Interviewer: What is the target, and where does the binder sit?

Designer: It is a SnoaL-like domain-containing protein from Shinella. The site is a largely helical surface, rich in arginines mixed with acidic residues, and bordered by strands. All structures here are computed, and every gain, loss or tie is an estimate rather than a measurement.

Interviewer: The target sequence is MTADGETAVRAAVERPSHRLLSKDARIDDELEDDALPVGSEMGERAEGRKAIALLFAGLMTKPRTVRWAWDRLDVATEGDVAWIFADGNALPGENGGESAVPYRLSGVRRRRGDTWRWRLFHRSEPAAG

The starting design, an 86-residue minibinder, is GGIAIEIEESKKPGHVWVSAAISRKNGSLIMADVEVPKSDMEQTKRDIIKIFEKLKDGSNKEIINAVEKMAKKHGYNVIINKFKSR

Predicted starting complex, target first:
């Protein structure tokens, strides 16, 4: 009774926002030391624990809160590894309730004991067609 | 609805985070993180599940308030947020 797979994946997708909303220093603990977080902007990615910590420290200093509303969530799991895909929208702060920006999340999580962490975490905006 | 709980290391010595989530039939996801001494970990997991199951037909506010009350009673640090999903 300690884990419903679908709820666990929803929580994993929402946890970065959960921690950013609370300015929770644990946000970079969601990622393994060898994880590869990739953002949608600036061509940025972080490799190694030091770079990952700097990336999230920068996000914690931002004055605005960006939220995501995910419409679809696909999961495939094999053993201690899960592949996660989500489609939805980024909702810019108070100004952007109706100005949603399409967003996608893809990633890989790995379980160690009772803990799941991201091995790959990639958010992107679909290109205009 | 569905319940998920993960255990995370805490920077506070001798403590862990019990990070719990419940999917609500109304489409909400409630996420509650409670920082507890390691010796309280299993009891806290049970207490949170009991709250979630007892109040499964209650409001989001009732669930949030119950978790906050449990944490306050024990002096635990708690972080709770609600998300609309799907």
């Amino acid at each position: 009774m300690t884990a419903d797979g679908e709820t666990a994946v929803r929580a994993a997708v929402e946890r970065p926002s959960h921690r950013l909303l609370s300015k929770d220093a644990r946000i970079d603990d969601e990622l393994e030391d060898d994880a590869l977080p990739v953002g949608s902007e600036m061509g940025e990615r972080a490799e190694g624990r030091k770079a990952i910590a700097l990336l999230f420290a920068g996000l914690m200093t931002k004055p605005r809160t960006v939220r995501w509303a995910w419409d679809r969530l696909d999961v495939a799991t094999e053993g201690d590894v899960a592949w996660i895909f989500a489609d939805g929208n980024a909702l810019p702060g108070e100004n952007g309730g109706e100005s949603a920006v399409p967003y996608r999340l893809s990633g890989v999580r790995r379980r160690r004991g009772d803990t799941w962490r991201w091995r790959l975490f990639h958010r992107s905006e679909p290109a205009a067609g | 609805g569905g319940i998920a709980i993960e255990i995370e290391e805490s920077k506070k010595p001798g403590h862990v985070w019990v990070s719990a989530a419940i999917s609500r039939k109304n489409g909400s996801l409630i996420m509650a993180d409670v920082e507890v001494p390691k010796s309280d970990m299993e009891q806290t997991k049970r207490d949170i599940i009991k709250i979630f199951e007892k109040l499964k037909d209650g409001s989001n506010k009732e669930i949030i308030n119950a978790v906050e009350k449990m944490a306050k009673k024990h002096g635990y640090n708690v972080i709770i947020n609600k998300f609309k999903s799907r």

How do they meet?

Designer: Mainly through the binder's strands. Its E6, E8 and D33 form salt bridges with target arginines, while its L29 and M31 lie against the helix running through target R10 to H18. Each trial is compared with the baseline, the best design so far.

Interviewer: Start with K12E, on a binder loop with no steady target contact. Is it predicted to impair binding?

Designer: No, predicted binding is left intact. The glutamate finds no steady partner either, which probably explains why reversing the charge matters so little. We keep the baseline.

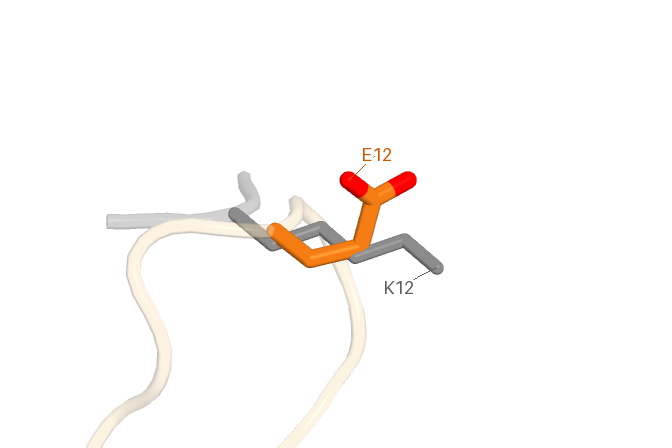
The K12E swap, with the old side chain in gray and the new in orange; target residues, blue in these close-ups, are too distant to appear. Each close-up shows one of several predicted models, with close polar atoms joined by dashes; the text goes by what most predictions agree on, which may be fewer bonds.

Interviewer: Binder K45, in the first helix, also lacks a steady contact. Is K45E likely to be harmful?

Designer: No, it is predicted to be neutral, and lysine stays. The glutamate only grazes target T2. Three salt bridges elsewhere drop out, so individual bridges can apparently come and go at little cost.

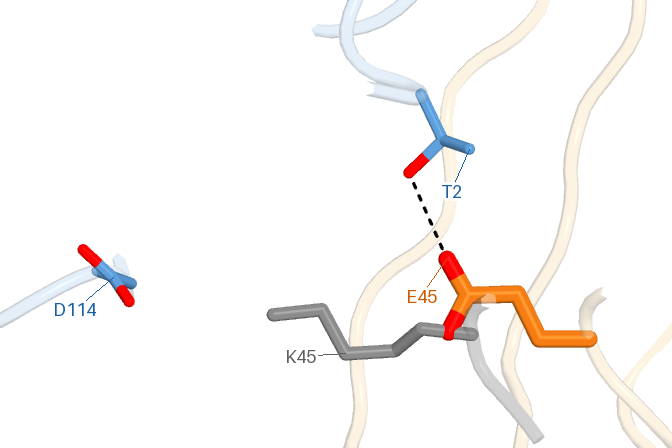
The K45E swap with target T2 and D114.

Interviewer: Binder E8, on the first strand, pairs with target R15, R19 and R26 and lies near E30. Would ordering E8D give me a better binder?

Designer: No, an equivalent one in the predictions, so E8 remains. The shorter aspartate keeps R19 and R26, gives up R15 and no longer crowds E30. Either acid seems able to serve this arginine cluster.

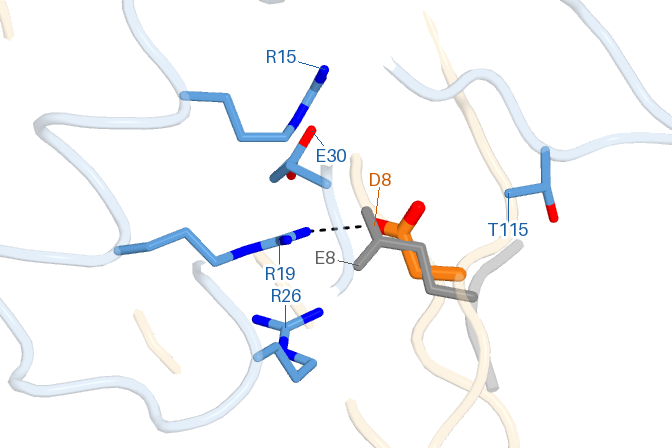
The E8D swap with target R15, R19, R26 and E30.

Interviewer: R86, at the binder's tip, just brushes target D71. Is R86K better, worse or the same?

Designer: The same, as modelled. Lysine rests against D71 and preserves the positive charge, a mild change at the edge of the interface. The baseline stands.

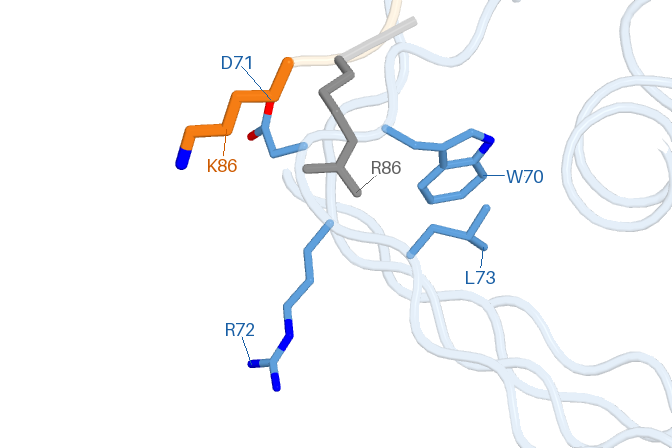
The R86K swap with target D71 and its neighbours.

Interviewer: Binder W17, on the second strand, lies against target R26. What does W17E do to predicted binding?

Designer: Decline. The glutamate does form a salt bridge with R26, but binder E8 and D33 both lose theirs to it. The new acid probably competes for an arginine already well served, while removing the aromatic face it rested on. Tryptophan stays.

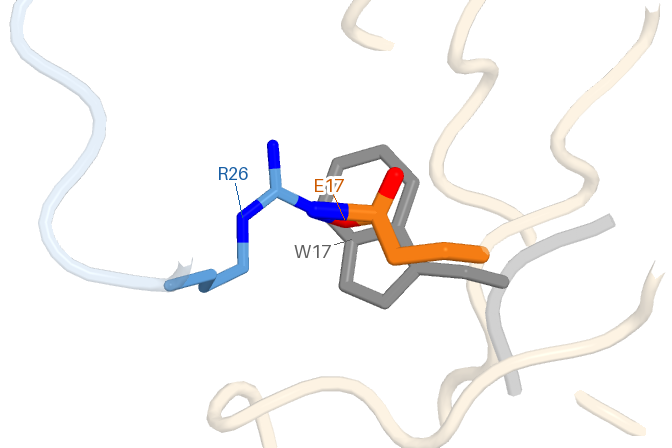
The W17E swap with target R26.

Interviewer: Binder A4, on the first strand, sits against target T7 and A8. Does A4D impair binding?

Designer: No, it improves predicted binding and becomes the baseline. The aspartate touches the same two residues, and the binder's K82 backbone gains a hydrogen bond to target R67, while two salt bridges elsewhere disappear. Extra negative charge may suit this arginine-rich surface, but the contacts offer no clear explanation.

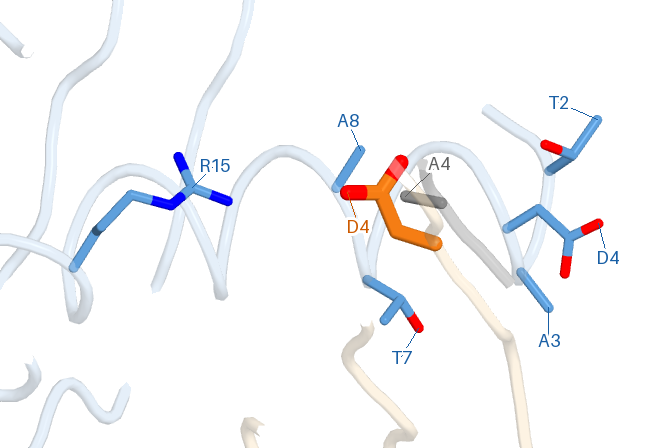
The A4D swap with target T7, A8 and nearby residues.

Interviewer: In this baseline, binder E8 pairs with target R19 and R26, still near E30. Is E8I likely to be harmful?

Designer: Yes, likely harmful, so it is dropped. The modelled binder shifts, with isoleucine against target H18, R19 and D24, and binder D33 loses its links to H18 and R26. Since aspartate is tolerated here, the negative charge probably helps hold the binder in register.

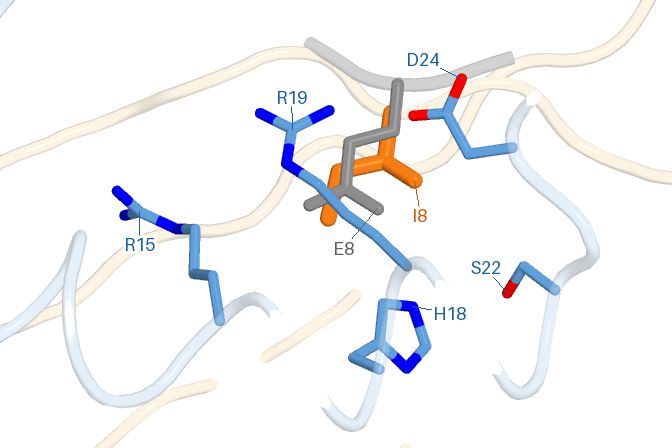
The E8I swap with target H18, R19 and D24, the old binder laid onto the new pose.

Interviewer: Binder N81, on the fourth strand, hydrogen-bonds to target H18 and S22 and touches L21. Would ordering N81Y give me a better binder?

Designer: Yes, a better one by prediction, and we carry it forward. Tyrosine lies against H18 and hydrogen-bonds to R19, plausibly because it combines a broad ring with a far-reaching hydroxyl. Across the interface, binder E6 gains contacts with target R109 and W116, and binder I7 makes a backbone-to-backbone hydrogen bond with target D114.

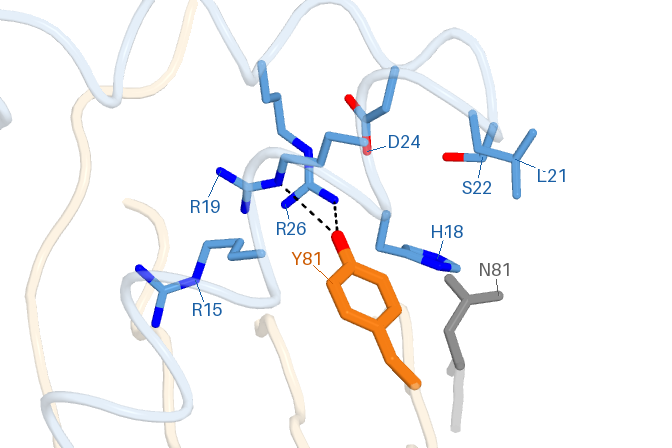
The N81Y swap with target H18, R19, L21 and S22.

Interviewer: Now Y81S replaces that tyrosine, with its contacts to target H18 and R19. Better, worse or the same?

Designer: Far worse in the prediction, so tyrosine stays. Serine touches and hydrogen-bonds to H18 but loses R19, and those gains at binder E6 and I7 vanish. A hydroxyl alone seems insufficient without the ring's bulk and reach.

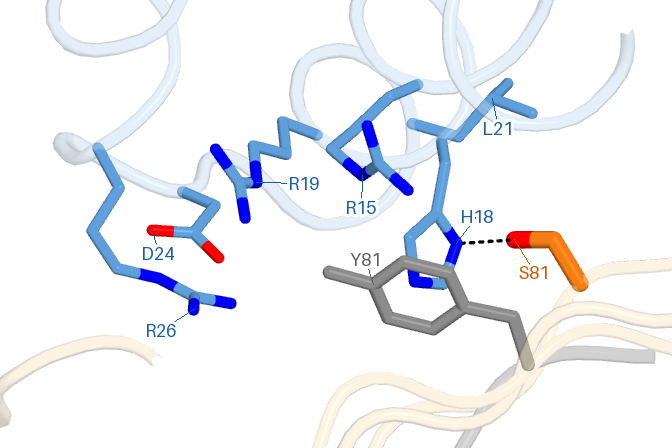
The Y81S swap with target H18 and R19.

Interviewer: Back to binder W17, resting on target R26. Give me a verdict on the predicted consequence of W17Y.

Designer: None. Tyrosine lies against R26 too. Taken with the glutamate result, this suggests the arginine prefers an aromatic face, with either ring sufficing. The baseline keeps W17.

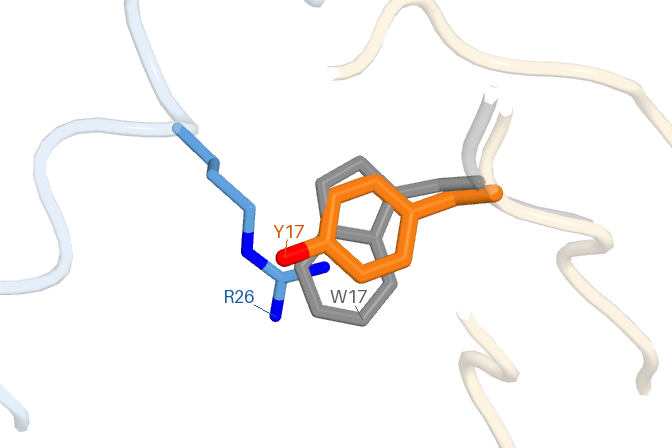
The W17Y swap with target R26.

Interviewer: Binder L29, on the third strand, nestles against target R10 and A11. Does L29A impair binding?

Designer: Yes, predicted binding is severely impaired, and leucine stays. The variant has no reliable placement on the target, so I cannot describe new contacts. Leucine probably covers A11 and the hydrocarbon stem of R10 in a way that a single methyl group cannot.

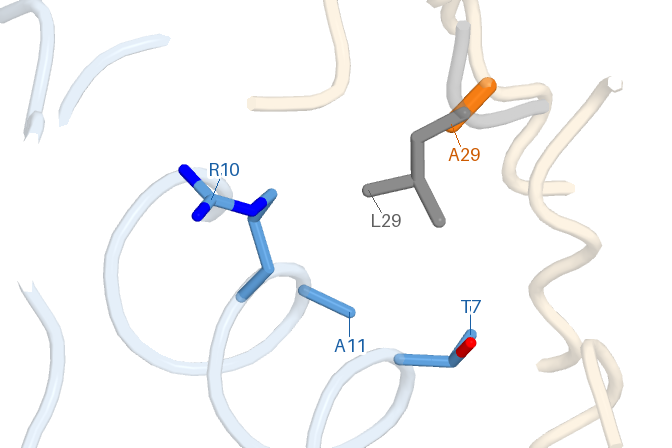
The L29A swap with target T7, R10 and A11.

Interviewer: Binder F83, in the terminal loop, touches target E14 and H18. Is F83D likely to be harmful?

Designer: No, likely beneficial, and it joins the baseline. The aspartate sits near E14, a like charge, which hardly explains a gain, and three salt bridges elsewhere are lost. However, binder M31 now lies against H18, and binder Y81 against R19. Removing the ring may let these neighbours settle more closely.

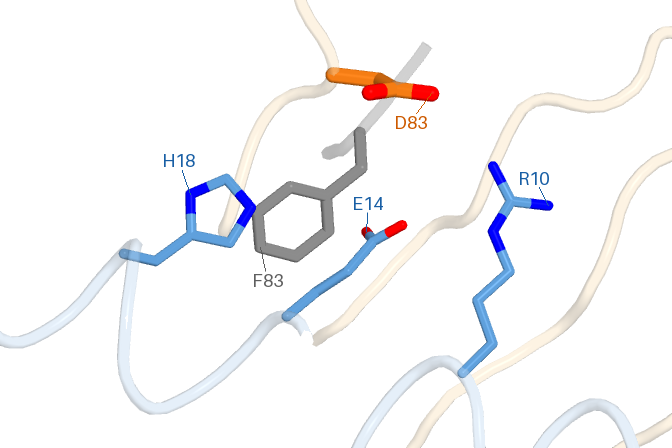
The F83D swap with target R10, E14 and H18.

Interviewer: Binder E6, on the first strand, pairs with target R109 and rests on W116. Would ordering E6R give me a better binder?

Designer: No, a worse one as computed, so we keep E6. Arginine finds a salt bridge with target E30 but sits close to R15, R19 and R109. Neighbouring binder I7 also loses its hold on target D114 and T115. Repulsion from three arginines probably outweighs the one new pairing.

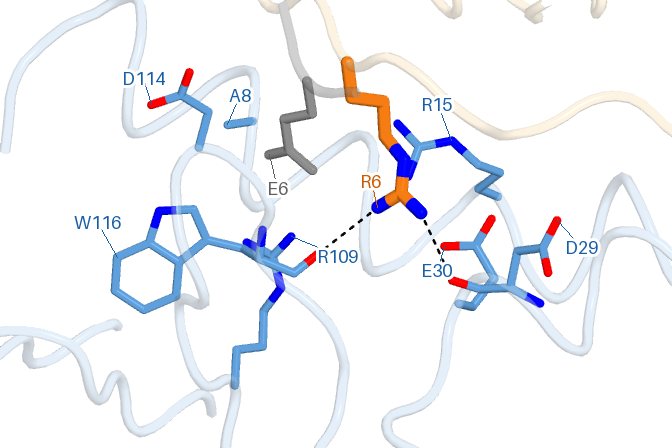
The E6R swap with target R15, E30, R109 and W116.

Interviewer: In the present baseline, binder K45 forms a salt bridge with target D114. Is K45M better, worse or the same?

Designer: Far worse, by prediction, and it is set aside. Methionine touches target M1 but cannot replace the charge pairing, and binder I7 loses its backbone bond to D114. The earlier K45E was neutral when this lysine had no steady partner, so its value seems to depend on the surrounding design.

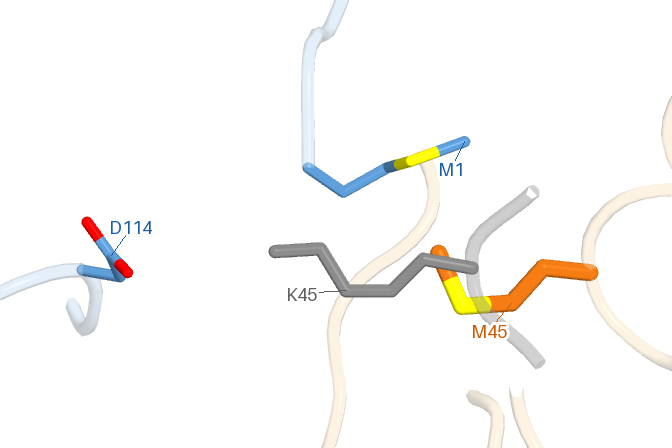
The K45M swap with target M1 and D114.

Interviewer: Binder A21, on the second strand, makes only glancing contact with target T7 and A11. What is the predicted effect of A21P?

Designer: Decline, and a steep one, so alanine stays. No dependable pose emerges. Proline lacks a backbone amide hydrogen and restricts the chain's geometry, so it probably disrupts the sheet that presents the binding residues.

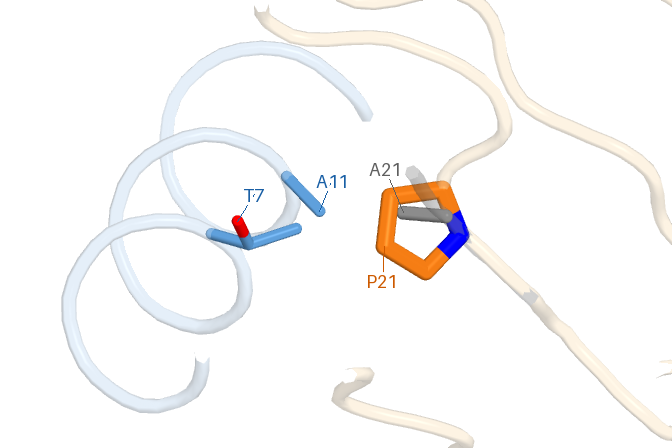
The A21P swap with target T7 and A11, the variant laid onto the earlier design's pose.

Interviewer: Binder L29 still touches target R10 and A11. With F83D now in place, does L29A impair binding?

Designer: Yes, predicted binding is again badly impaired, with no trustworthy pose, and leucine is retained. The same result in both settings supports reading it as a hydrophobic anchor.

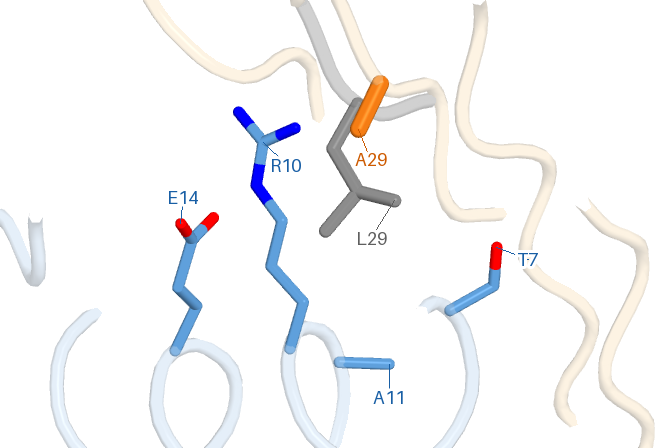
The L29A swap with target R10 and A11, the variant laid onto the earlier design's pose.

Interviewer: Which design comes out best overall?

Designer: The one carrying A4D, N81Y and F83D. It is predicted to bind far better than the starting design, with a confidently modelled interface. Its sequence is GGIDIEIEESKKPGHVWVSAAISRKNGSLIMADVEVPKSDMEQTKRDIIKIFEKLKDGSNKEIINAVEKMAKKHGYNVIIYKDKSR

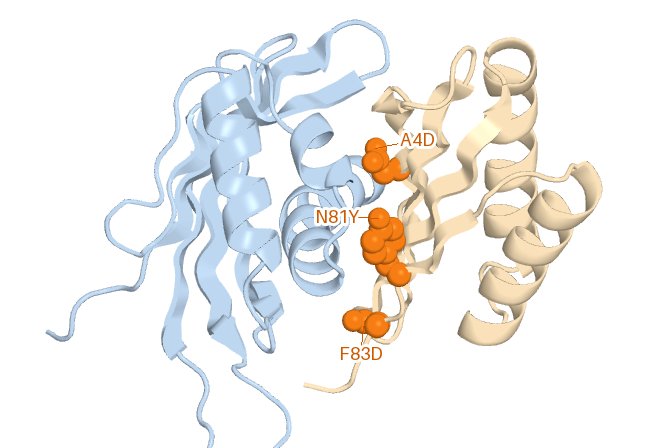
The final complex, with the target in pale blue, the binder in pale orange and the changed side chains as orange spheres.

Interviewer: So what does this target want from a binder?

Designer: The predictions favor an intact sheet presenting hydrophobic and aromatic side chains among well-placed acids. On the binder, that means leucine at 29 against target R10 and A11, tyrosine at 81 against H18 and R19, and an aromatic ring at 17 against R26. They favor glutamate at 6 for target R109, either acid at 8 for R19, and lysine at 45 once it pairs with D114. Aspartates at 4 and 83 also help, for less certain reasons. Binder M31 and D33 contribute contacts but are untested, while positions 12 and 86 tolerate the swaps tried.

They disfavor shrinking 29 or 81, putting proline at 21, removing the charge at 8 or from a paired K45, and pointing arginine from 6 into the target's own arginines. They also warn against trading the ring at 17 for an acid, since a new salt bridge can cost more than it brings.